The target is a bacterial transcription regulator TrmB N-terminal domain-containing protein.

Target sequence: MLKESLLQLGLDDKEASIYLASLELGPCAIQDIAKKSGIKRSTIYGIISDLKTRNLFTETVKGKKRLFIAASPETLGSLIERQRTLLEKILPELRGISNAELGKPKIRFYETLEEVRSVYSSTIEGTHKEILSIASYESGSLFLGREWIVNYIRKRVEKGIANRAIISNALSSSEITSSDATSLRQTKLLPSGKHFVTDIEIYGDKILIVSFEKEHWAVVIESQTISAMMKMVFSIMWDGLPDAN

Starting nanobody (VHH), numbered sequentially along the chain: QVQLQESGGGLVQAGGSLKLSCTASGLTSNTLELGWFRQIARKKREFVASIYYINGNTNYLDSVKGRFIISRDDAKNTLYLQMNSLKPEDTAVYYCAAYVRLDDYPYGESKTYWGQGTQVTVSS

All structures and outcomes here come from computational predictions of the interface, and none is measured.

With Tyr52Asp + Tyr99Leu, predicted binding suffers badly. In the starting nanobody, CDR2 Tyr52 lies against target Glu138, Ser141 and Leu142, while CDR3 Tyr99 covers target Ala170 and Leu171. The mutant has no reliable binding pose. Two rings are lost and a carboxylate may end up near Glu138, so either mutation could be responsible.

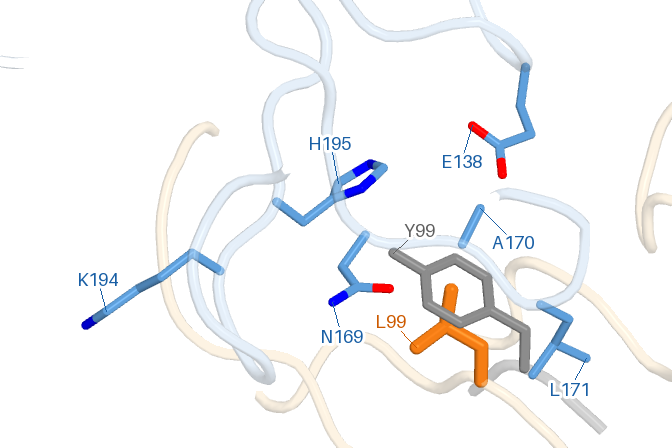
Tyr99Leu near target Ala170, Leu171 and His195, with the old side chain gray, the new one orange and target residues blue. Each close-up shows one of several predicted models, with close polar atoms joined by dashes; some don't hold up in repeat predictions, and the text doesn't count them.

With Gly35Asn + Gly108Tyr, the binder is expected to grip the target far less well than the start. CDR1 Gly35 grazes target Leu171, and CDR3 Gly108 hydrogen bonds through its backbone to target His195. Both may sit too close for larger side chains, though the mutant's pose is too uncertain to tell.

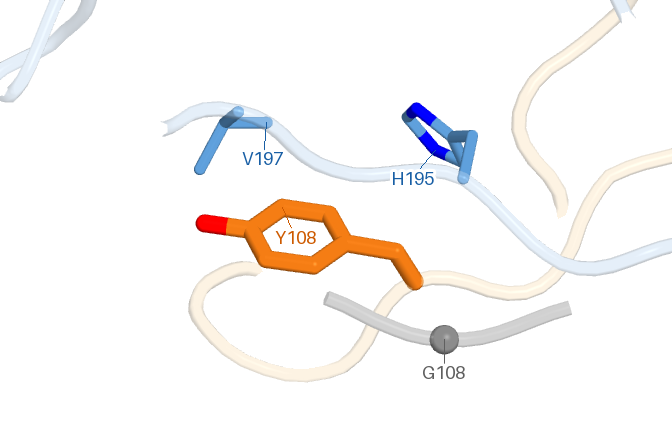
Gly108Tyr beside target His195 and Val197.

When Tyr99Lys + Pro106His is introduced, the modelled complex is much weaker, with no dependable pose. Lysine is probably a poor substitute for the ring over target Ala170 and Leu171. CDR3 Pro106 only brushes target Phe196 and Val197, but replacing it could change the loop's shape.

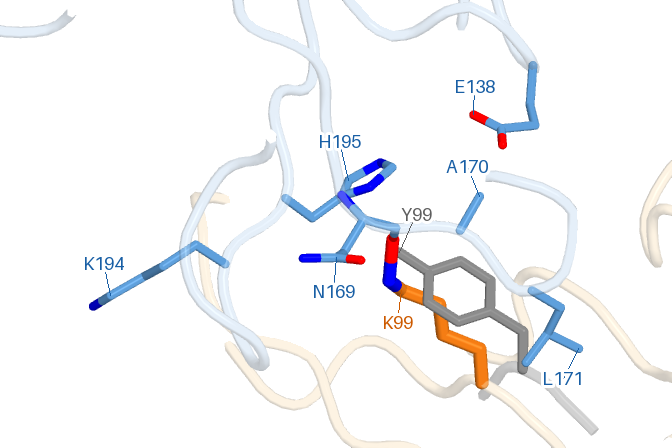
Tyr99Lys near target Glu138, Ala170 and Leu171.

For Gly35Met + Pro106Phe, the prediction is greatly weakened binding relative to the start. Both original residues make only glancing contacts, and the bulkier mutant cannot be placed with confidence. A light contact need not mean there is room to fill.

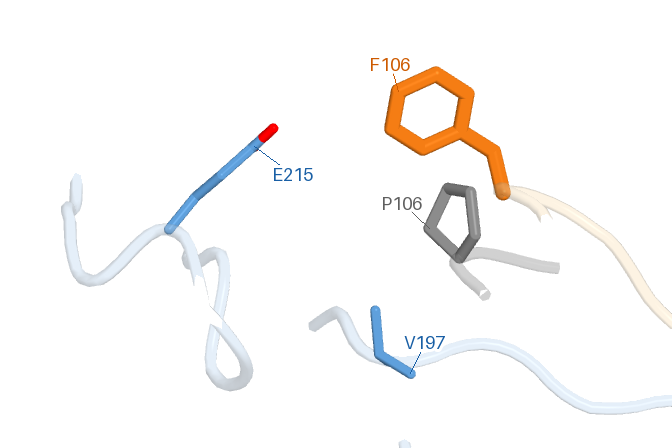
Pro106Phe near target Val197 and Glu215, with the mutant overlaid on the earlier pose.

The Glu33Val + Tyr105Phe mutant is predicted to bind far less tightly than the start, and its pose is unresolved. CDR1 Glu33 hydrogen bonds to the backbone of target Leu171 and Ser172 and to the Ser172 side chain. CDR3 Tyr105 rests on target Val197, Glu213 and Lys214 and hydrogen bonds to the Glu213 backbone. Both mutations remove polar groups that plausibly help position the binder.

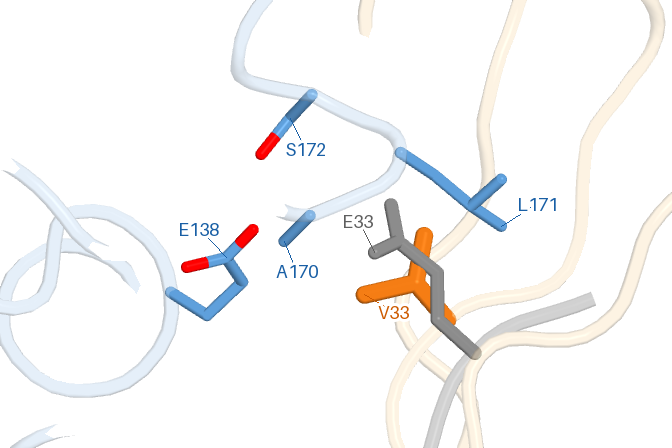
Glu33Val beside target Leu171 and Ser172.

With Gly35Pro + Tyr107Phe, computed binding drops sharply and no convincing pose emerges. CDR3 Tyr107 has only a slight contact with target His195 and loses just its hydroxyl. Proline at binder position 35 could distort the strand beside target Leu171, making it the likelier cause, though that is an inference.

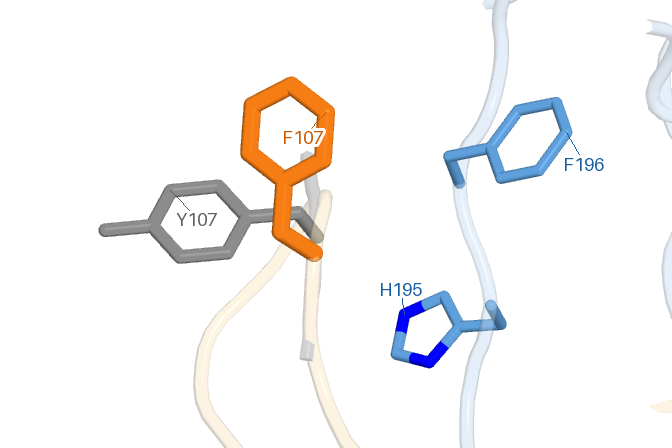
Tyr107Phe near target His195 and Phe196, with the mutant overlaid on the earlier pose.

With Ile54Ser + Arg101Met, the binder is predicted to grip better than the start. CDR3 Met101 keeps arginine's packing on target His195 but gives up the salt bridge to target Glu213. CDR2 Ser54 grazes target Leu142, where isoleucine had no consistent contact.

Elsewhere, binder Leu32 reaches His195, Asn55 settles on Leu142, and the Thr58 backbone hydrogen bonds to target Arg146. Binder Tyr52 leaves target Ser141, and Gly108 loses one hydrogen bond to His195. A better seated CDR2 may outweigh the lost salt bridge. This pair becomes the current lead.

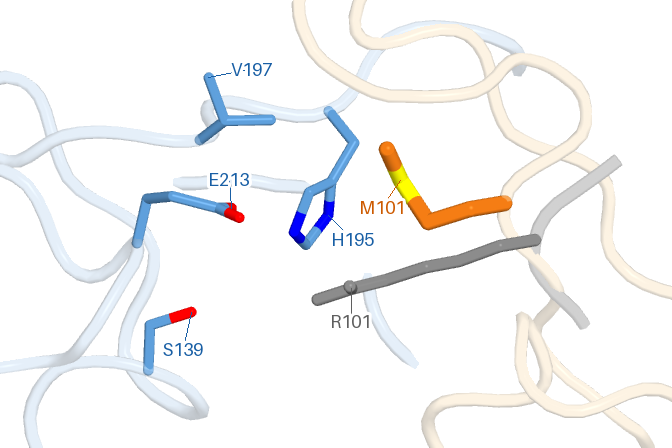
Arg101Met among target His195, Val197 and Glu213.

When Tyr105Leu + Thr112Ala is introduced, the predicted complex is much weaker than the current lead's. Binder position 105 loses its packing on target Val197, and CDR3 position 112 loses a light touch on target Leu171. Binder Tyr107 picks up target Phe196, but Tyr99 stops packing on target His195, a contact it has in the lead. The smaller side chains may leave CDR3 less well supported.

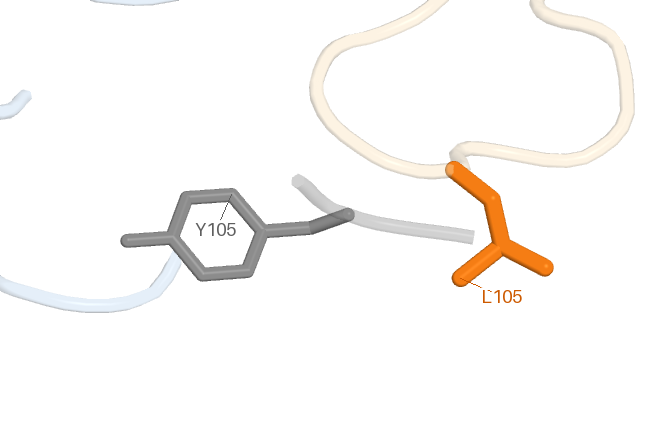
Tyr105Leu, with the old binder overlaid on the new pose and no target residue near enough to draw.

For Asn57Phe + Met101Leu, the call is improved predicted binding over the current lead. CDR2 Asn57 hardly reaches target Arg146, whereas phenylalanine packs against it, a common pairing for an aromatic ring and arginine. Binder Leu101 retains the contact with target His195, although Leu32 loses its own. The added packing may explain the gain, but the mutations are not tested separately. Both carry forward.

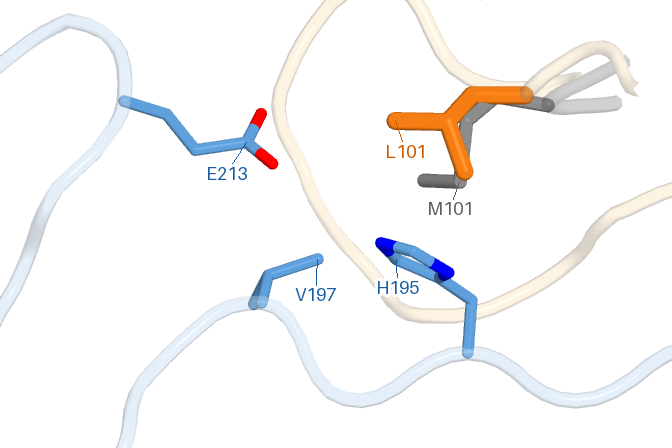
Met101Leu near target His195, Val197 and Glu213.

The Phe57Asp + Pro106Leu mutant may well bind more tightly than the current lead, according to the model. Binder Asp57 still packs on target Arg146, and its negative charge could suit that neighbor, although no salt bridge appears. Neither proline nor leucine at binder position 106 holds a steady target contact here, so the contacts alone do not explain the gain. This is the new lead.

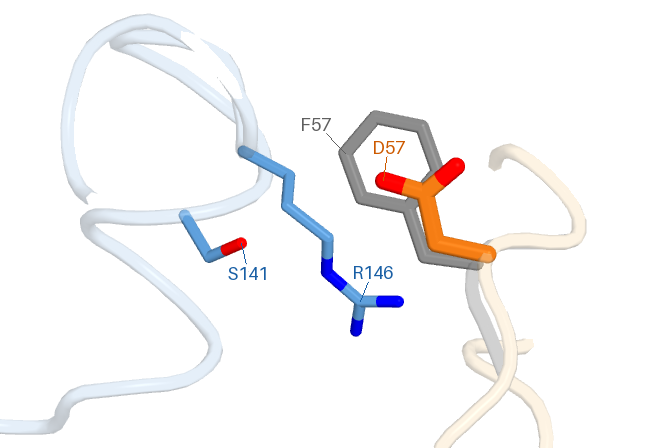
Phe57Asp near target Ser141 and Arg146.

With Asp57Ile + Leu101Arg, predicted binding suffers. Binder Ile57 stays against target Arg146 but has no charge to complement it. Binder Arg101 regains the salt bridge to target Glu213 in place of packing on His195, which binder Leu32 now touches. Restoring that salt bridge is not enough to match the current lead.

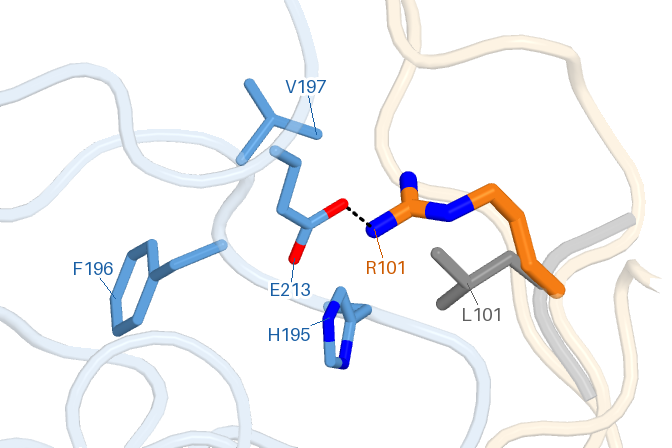
Leu101Arg near target His195 and Glu213.

With Glu33Leu + Ser50Leu, the expected grip is far worse than the current lead's. Binder Leu33 packs on target Glu138 and Leu171 but cannot make glutamate's hydrogen bonds. CDR2 Leu50 presses on target Ser172, which serine only skimmed. Framework Phe47 loses Leu171 and Ser172, and binder Asn59 trades its Ser172 contact for a hydrogen bond to target Glu175. The new hydrophobic contacts seem to cost both polar anchoring and neighboring packing.

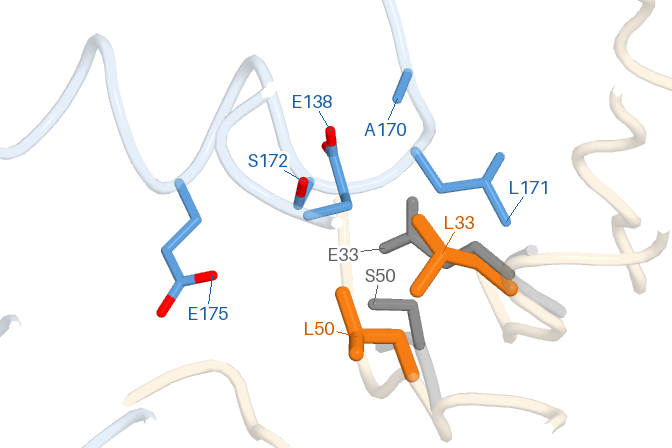
Glu33Leu + Ser50Leu around target Glu138, Leu171 and Ser172.

When Ser50Thr + Asp57Phe is introduced, the computed complex is weaker. Binder Thr50 gains packing on target Leu171, but Phe47 loses it, and Asn59 again comes off target Ser172. Even one extra methyl may crowd this patch. Binder Phe57 still packs on target Arg146, though losing aspartate's charge could also contribute.

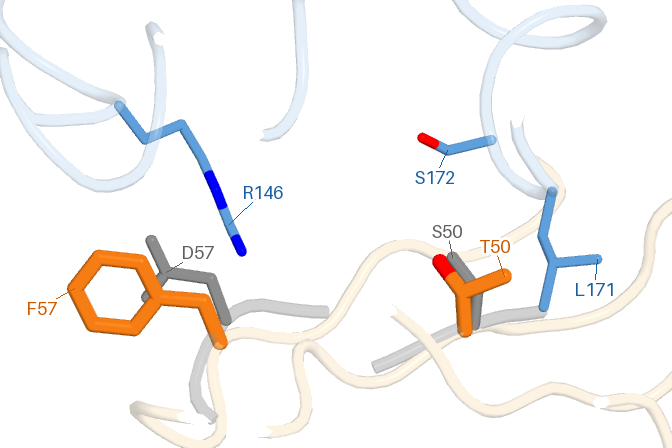
Ser50Thr + Asp57Phe with target Arg146, Leu171 and Ser172.

For Glu33Phe + Thr58Gln, predicted binding is greatly weakened relative to the current lead, with no trustworthy pose. Binder Thr58 bonds to target Arg146 through its backbone, which glutamine could in principle preserve. Suspicion falls more on Phe33, since it too removes the side-chain hydrogen bonds to target Leu171 and Ser172.

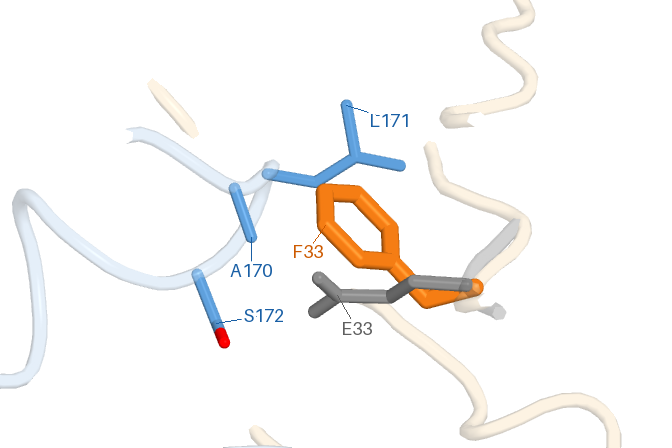
Glu33Phe near target Ala170, Leu171 and Ser172, with the mutant overlaid on the earlier pose.

The Tyr99Arg + Tyr107Leu mutant is predicted to bind less tightly than the current lead. There, binder Tyr99 packs on target Asn169, Ala170, Leu171 and His195 and hydrogen bonds to His195. Arginine keeps that bond and adds a salt bridge to target Glu138 and a hydrogen bond to the Asn169 backbone, but packs only on Ala170 and Leu171. Binder Leu32 regains His195, and position 107 has no steady contact either way. The ring's broad coverage may be worth more than the new polar links.

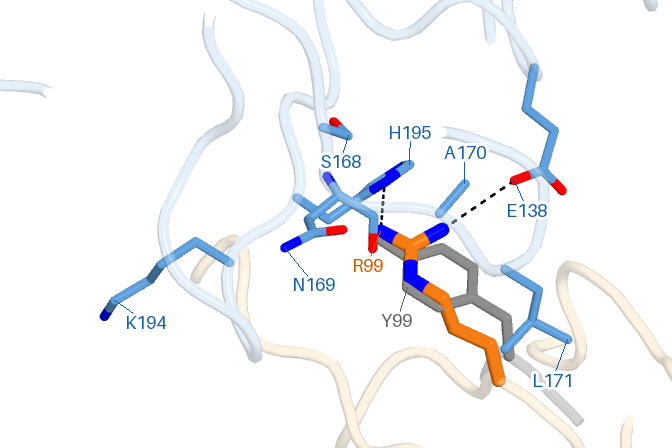
Tyr99Arg among target Glu138, Asn169, Leu171 and His195.

With Gly35Ser + Ser110Thr, modelled binding falls steeply. Binder Ser35 now packs on target Leu171. CDR3 Thr110 keeps the backbone pairing with target Gly193 and packs on Gly193 and His195, but lacks serine's hydrogen bond to the target Lys194 backbone. Binder Tyr99 loses its packing on Asn169 and His195, while Leu32 gains His195. These small additions may disturb an already close fit.

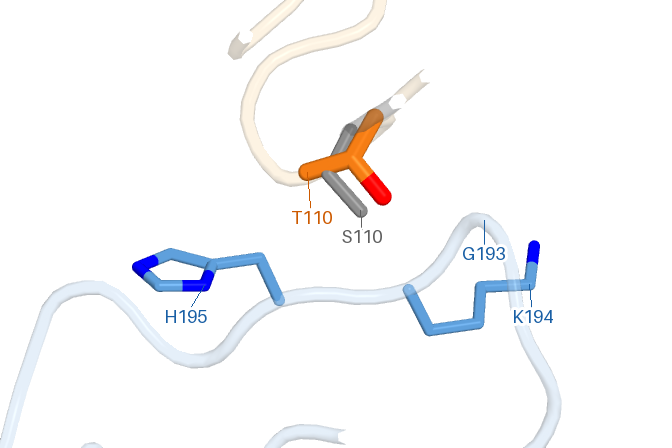
Ser110Thr beside target Gly193, Lys194 and His195.

With Leu34Asp + Ser110Gly, the predicted grip is far worse than the current lead's. Binder Gly110 still pairs with target Gly193 but loses the bond to the Lys194 backbone, and Tyr99 slips off target Asn169. CDR1 position 34 only skims target Leu171 before and after. It usually points into the nanobody core, so a charge there could also unsettle the fold.

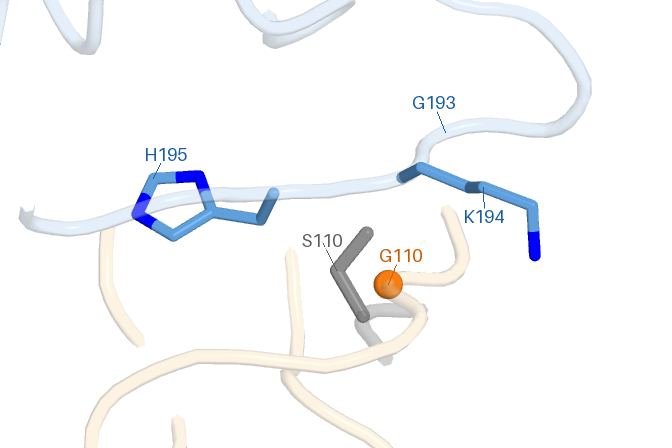
Ser110Gly beside target Gly193, Lys194 and His195.

The best design overall is Ile54Ser + Asn57Asp + Arg101Leu + Pro106Leu, with a confidently modelled interface and far better predicted binding than the start.

Final sequence: QVQLQESGGGLVQAGGSLKLSCTASGLTSNTLELGWFRQIARKKREFVASIYYSNGDTNYLDSVKGRFIISRDDAKNTLYLQMNSLKPEDTAVYYCAAYVLLDDYLYGESKTYWGQGTQVTVSS

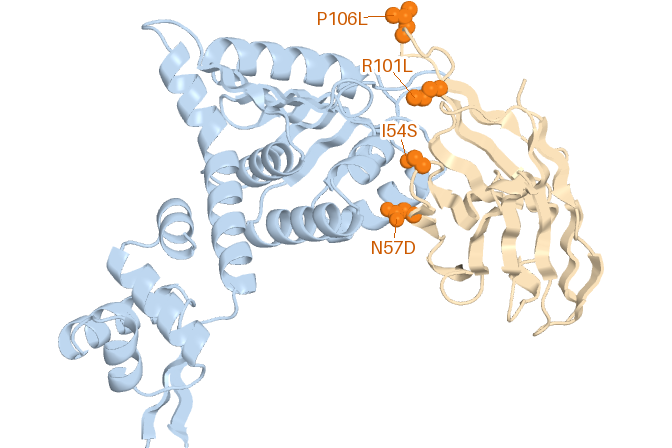
The final complex, with the target pale blue, the binder pale orange and the changed side chains as orange spheres.

The predictions favor a binder that surrounds target Leu171 with hydrophobic side chains (Phe37, Phe47, Ala97 and Tyr99) while Glu33 hydrogen bonds to Leu171 and Ser172. Along the target's Gly193 to His195 loop, they favor backbone pairing through binder Gly108 and Ser110, the serine hydroxyl, an aromatic ring at 99 and a nonpolar residue such as leucine at 101. In CDR2, they favor Tyr52 and Asn55 on target Leu142, with Asp57, the Thr58 backbone and Asn59 around target Arg146.

They disfavor hydrophobic replacements for binder Glu33, anything larger than Gly35 or Ser50, and trading the packing at 99 or 101 for salt bridges. Because every mutant carries two mutations, these preferences are inferred from patterns across pairs.